# Designing a minibinder for chorismate mutase

Target, chorismate mutase: MTNKSSNQEADLNEFRQQLDAVDTAILKLVAERMEIIHRVGLFKKQAGIPVMQPNRVAAVLDSRAEVAQGLGINPDVARHIWDILIKEACRLEEAV

Starting binder: SNPFSSEEDMKKGYSLFDQIMAVKKVYDEIVASGLAEEFKETLESLEAILDKLREQLADLLPV

All structures and binding changes here are computed predictions, not laboratory measurements.

## The binder's second helix and chain ends

Problem: Binder Leu57 rests against target Phe43 and Ile49. Is Leu57Met a gain, a loss or a wash?

Solution: A predicted wash, so the starting design remains the current lead. Methionine also reaches target Ala47, but binder Leu61 loses target Phe43, perhaps an even trade.

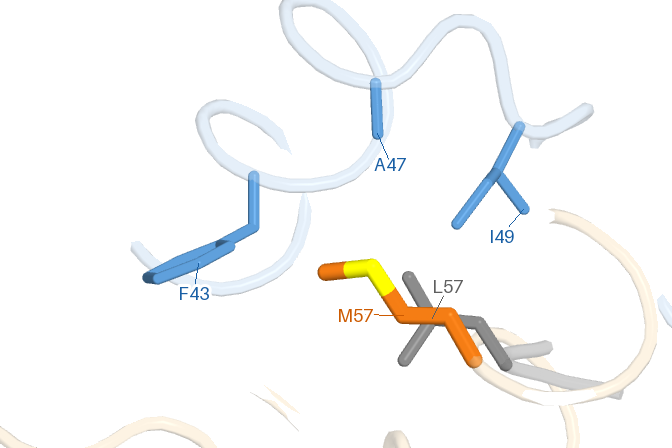
Leu57Met beside target Phe43, Ala47 and Ile49, with the old side chain gray, the new one orange and target residues blue. Each close-up shows one of several predicted models, with close polar atoms joined by dashes; only those that persist from model to model count as bonds in the text.

Problem: Binder Phe4 and Leu57 share target Phe43, binder Ala58 grazes target Ile49 and Gln53, and binder Pro62 meets target Val40. Are Phe4Leu, Leu57Ala, Ala58Ser and Pro62Ala together neutral?

Solution: No, they are predicted to be detrimental. No reliable complex emerges, so shrinking three hydrophobic contacts is only a plausible cause.

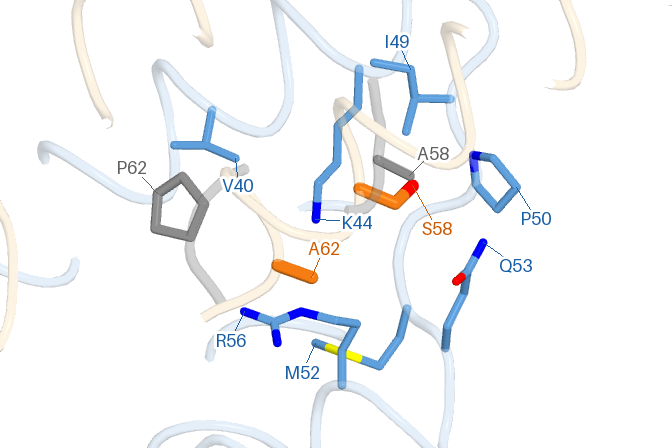
Pro62Ala and Ala58Ser near target Val40, Ile49 and Gln53.

Problem: Binder Asp59 brushes target Arg56. Binder Leu61 contacts target Phe43 and Lys44, and its backbone hydrogen-bonds to Arg56. Does Asp59Tyr with Leu61Asp make a weaker or stronger partner?

Solution: Weaker, the prediction suggests, with no dependable binding geometry. Putting a charge against an aromatic ring may be the problem, though neither mutation is isolated.

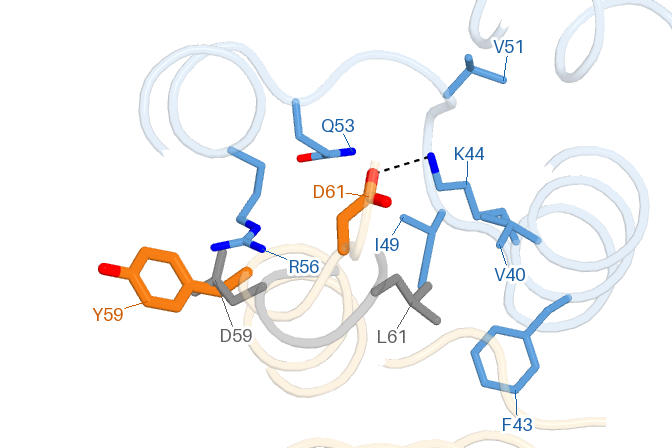
Leu61Asp and Asp59Tyr near target Phe43, Lys44 and Arg56.

Problem: Binder Ser1 and Asp59 only skim target Arg39 and Arg56, respectively. Ser1Asn with Asp59Ala: gain, loss or wash?

Solution: A computed wash, and neither is kept. Both contacts stay marginal, suggesting that the original side chains contribute little.

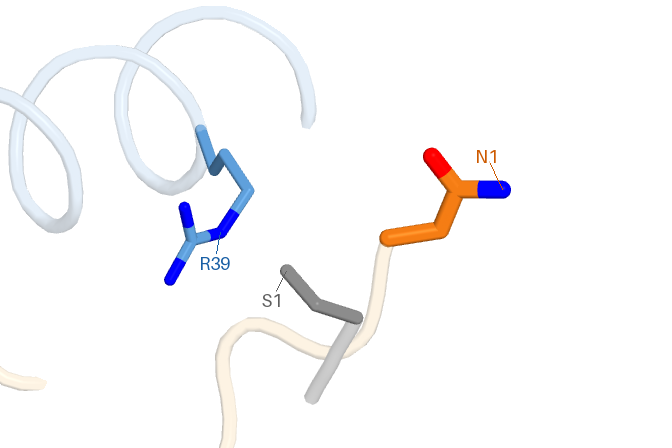
Ser1Asn beside target Arg39.

Problem: This step combines Ser1Ala, Met21Lys, Leu61Ile and Val63Leu. Binder Ser1 and Met21 graze target Arg39 and Gln46, while binder Leu61 meets target Phe43 and Lys44. Binder Val63 nestles among target Arg56, Val57, Val60 and Ile86. Is the combination neutral?

Solution: No, modelled binding suffers, and the binder's placement is uncertain. The tail mutations preserve hydrophobicity, so shape may matter there, but any of the four could be responsible.

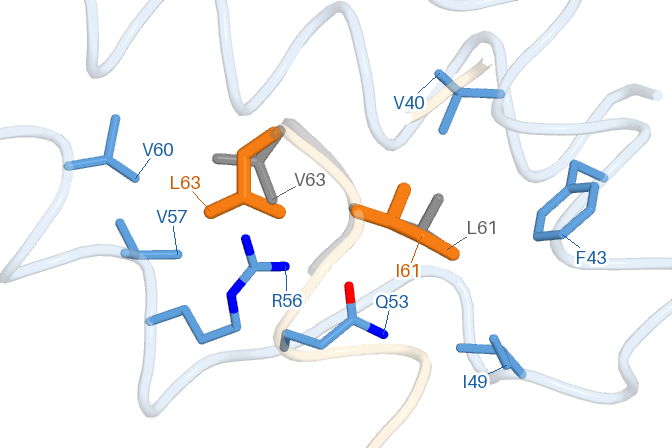
Val63Leu and Leu61Ile near target Phe43, Arg56, Val57 and Val60.

## Around target Phe43 and Ala47

Problem: Pro3, in the binder's opening loop, lies against target Val40 and Phe43. Is the Pro3Ile variant a weaker or stronger partner?

Solution: Far stronger, by prediction, and it becomes the current lead. Isoleucine keeps both contacts and adds target Arg39. Its branched hydrocarbon probably covers this helix better, and removing proline's ring may free the loop to adjust.

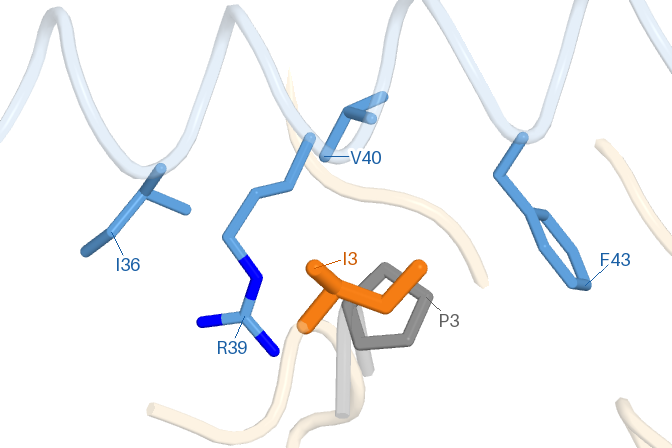
Pro3Ile beside target Ile36, Arg39, Val40 and Phe43.

Problem: Binder Ile20 touches target Ala47, and binder Ala58 skims target Ile49 and Gln53. Is Ile20Tyr with Ala58Asp a gain, a loss or a wash?

Solution: A large predicted loss, with no trustworthy arrangement to inspect. Tyrosine may crowd target Ala47, or aspartate may sit poorly beside hydrophobic Ile49.

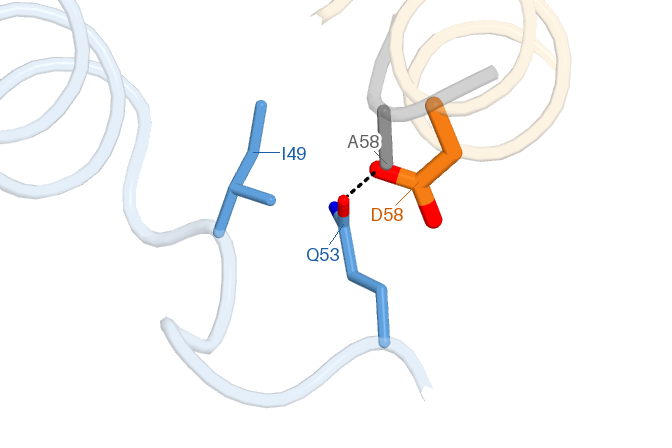
Ala58Asp beside target Ile49 and Gln53.

Problem: Tyr14, on the binder's first helix, leans on target Phe43. Is Tyr14Trp neutral for binding?

Solution: No, it is computed to be detrimental. Tryptophan still touches Phe43, so the contacts do not explain the loss.

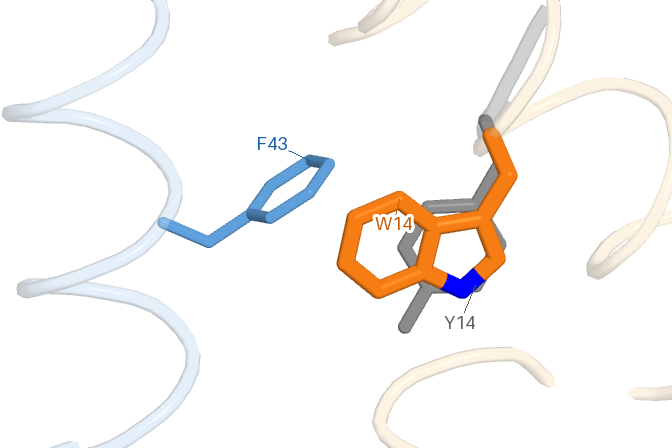
Tyr14Trp beside target Phe43.

## The rim and the binder's tail

Problem: Binder Asn2 and Asp59 brush target Arg39 and Arg56, binder Phe4 meets target Phe43, and binder Leu35 has no lasting contact. Do Asn2Ser, Phe4Trp, Leu35Lys and Asp59Trp make a weaker or stronger partner?

Solution: Stronger, as modelled, and all four join the current lead. Binder Trp59 spreads over target Asn55, Arg56 and Ala59, with a backbone hydrogen bond to Arg56, while binder Trp4 retains target Phe43. Binder Ile3 and Ala58 gain target Ile36 and Gln53, respectively, although binder Ile20 loses target Ala47. The broad ring at 59 is an attractive explanation, but its share cannot be separated.

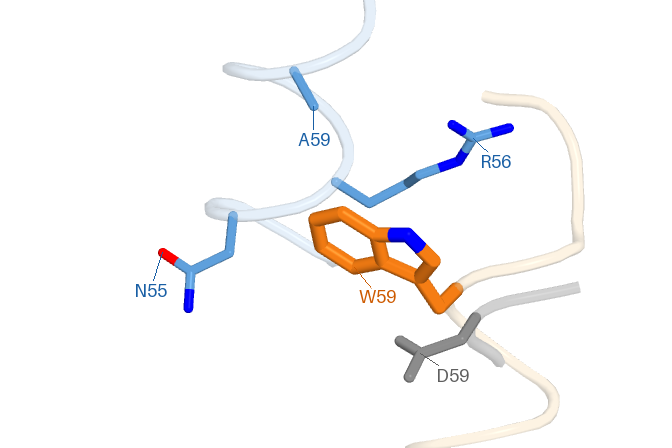
Asp59Trp beside target Asn55, Arg56 and Ala59.

Problem: Lys11, on the binder's first helix, has no persistent target contact. A quick check on Lys11Ile: gain, loss or wash?

Solution: A predicted wash, and it is not retained. Isoleucine does not engage the target either, though binder Ile20 regains target Ala47.

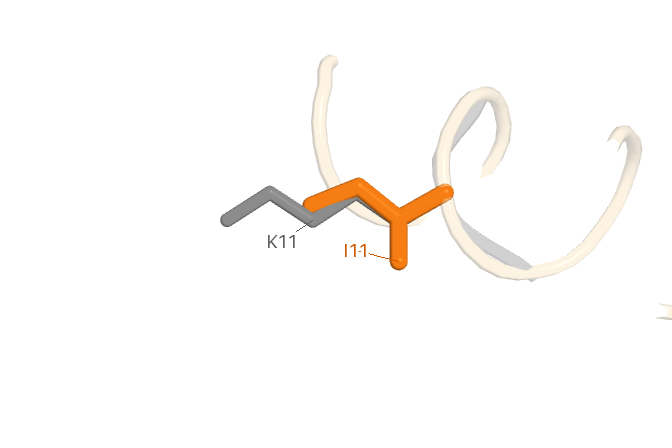
Lys11Ile, with no target residue near enough to show.

Problem: Binder Ser2 grazes target Ile36, binder Leu57 and Leu61 share target Phe43, and binder Val63 meets target Val57, Val60 and Ile86. Are Ser2Thr, Leu57Arg, Leu61Gln and Val63Pro jointly neutral?

Solution: No, predicted binding falls sharply, and no convincing complex forms. Replacing two interface leucines with charged or polar residues likely spoils hydrophobic packing, and proline may distort the tail.

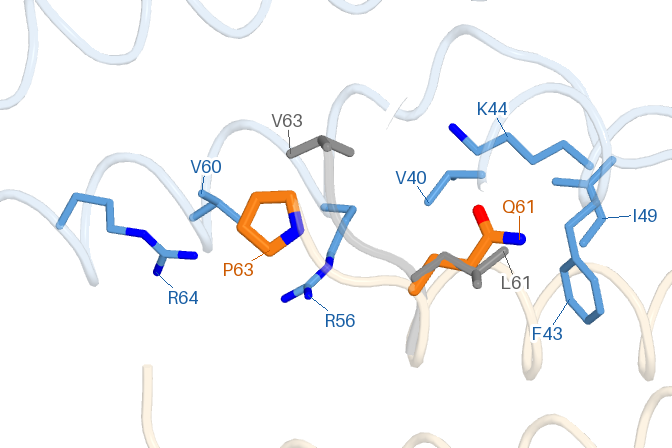
Val63Pro and Leu61Gln, overlaid on the earlier design's pose, near target Phe43, Lys44, Arg56 and Val60.

Problem: Binder Ile3, Tyr14 and Phe17 surround target Phe43, with Phe17 also reaching target Gln46 and Ala47. Binder Val63 sits on the patch that includes target Ile86. Do Ile3Leu, Tyr14Trp, Phe17Leu and Val63Ile make a weaker or stronger partner?

Solution: Much weaker, by prediction. Binder positions 3, 17, 59 and 63 lose target Ile36, Gln46, Ala59 and Ile86, respectively, although Ile63 adds target Arg56 and a backbone hydrogen bond to target Arg33. Tyr14Trp is unfavorable alone, and poorer fit elsewhere probably compounds it.

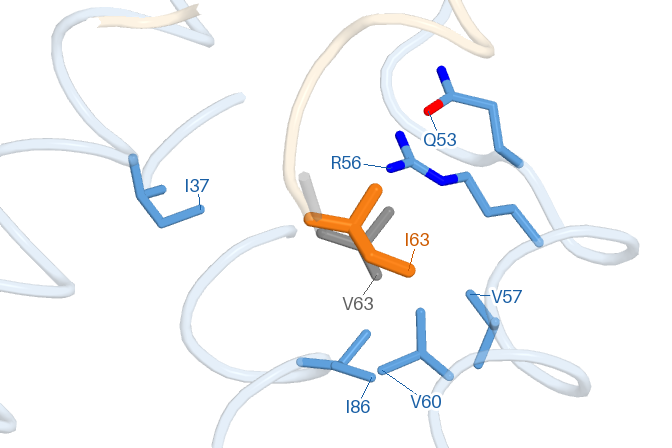
Val63Ile near target Arg56, Val57, Val60 and Ile86.

## The helix facing target Ile49

Problem: Binder Ser5 makes no stable contact, while binder Leu57 lies on target Phe43 and Ile49. Ser5Ala with Leu57Val: gain, loss or wash?

Solution: A computed gain, and both enter the current lead. Valine keeps the same partners, binder Ile20 recovers target Ala47, and binder Arg54 adds a hydrogen bond to the backbone of target Gly48. A compact side chain may let the helix settle closer, though Ser5Ala could also contribute.

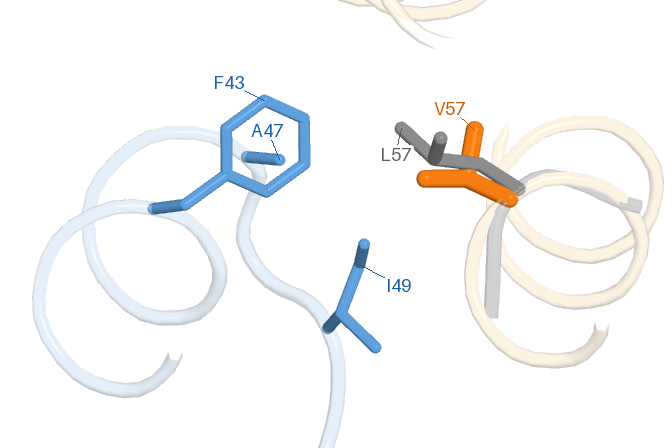
Leu57Val beside target Phe43, Ala47 and Ile49.

Problem: Binder Leu53 lies on that same helix without consistently touching the target. Is Leu53Asp neutral?

Solution: Yes, neutral as modelled, and the current lead stays. Aspartate also remains out of contact, which probably explains the tolerance.

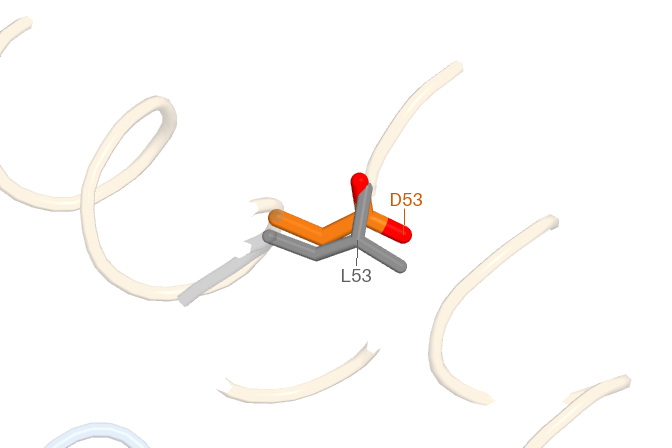
Leu53Asp, with no target residue close enough to draw.

Problem: Binder Arg54 hydrogen-bonds to the backbone of target Ala47 and Gly48 and lies against Gly48 and Ile49. Is the Arg54His variant a weaker or stronger partner?

Solution: Weaker, the prediction says. Histidine touches target Ile49 and Pro50 but makes neither bond, probably for lack of reach. Binder Ile20 also loses target Ala47, and binder Trp59 loses its backbone bond to target Arg56.

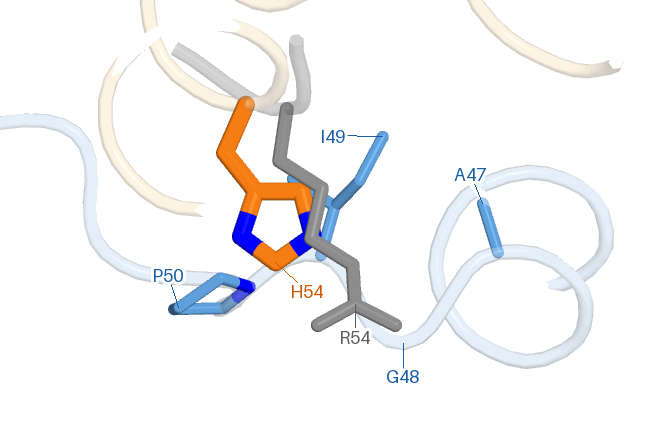
Arg54His beside target Ala47, Gly48, Ile49 and Pro50.

Problem: Binder Trp4 touches target Phe43, and binder Val57 touches target Phe43 and Ile49. Is Trp4Leu with Val57Leu a gain, a loss or a wash?

Solution: A large predicted loss. Binder Leu57 keeps both partners, but Leu4 disengages. Binder Ile3 loses target Arg39 and Val40, and binder Ser1 loses a backbone hydrogen bond to Arg39. An aromatic residue at 4 may anchor the whole loop, although this step also reverses part of an earlier gain.

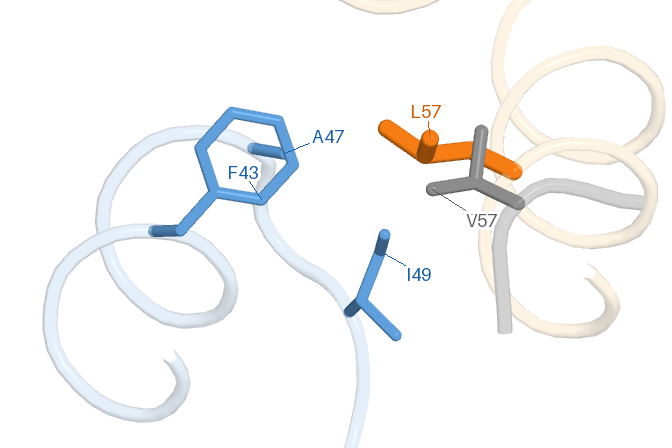
Val57Leu beside target Phe43, Ala47 and Ile49.

## The whole interface

The best design carries Asn2Ser, Pro3Ile, Phe4Trp, Ser5Ala, Leu35Lys, Leu57Val and Asp59Trp. It is predicted to bind far better than the start, with a confidently modelled interface.

Its sequence: SSIWASEEDMKKGYSLFDQIMAVKKVYDEIVASGKAEEFKETLESLEAILDKLREQVAWLLPV

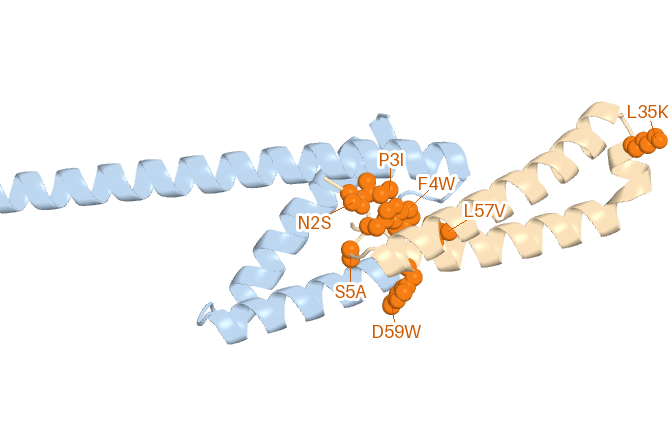
The final complex, with the target pale blue, the binder pale orange and side chains that differ from the start as orange spheres.

The predictions favor a hydrophobic cluster around target Phe43, built from binder Ile3, Trp4, Tyr14, Phe17, Val57 and Leu61. Isoleucine at 3 has the clearest support, while Trp4 and Val57 arrive alongside other mutations. Around this cluster, they favor a long hydrogen-bond donor, binder Arg54, for the target's Ala47 and Gly48 backbone. They probably also favor a broad aromatic at binder position 59 over target Arg56, and valine at binder position 63 against target Val57, Val60 and Ile86.

The predictions argue against tryptophan at binder position 14 and histidine at 54. Combined mutations also caution against leucine at 4, charged or polar residues at 57 and 61, and tyrosine at 20 paired with aspartate at 58. Even among hydrophobic residues, shape appears to matter, so a conservative swap should not be assumed harmless.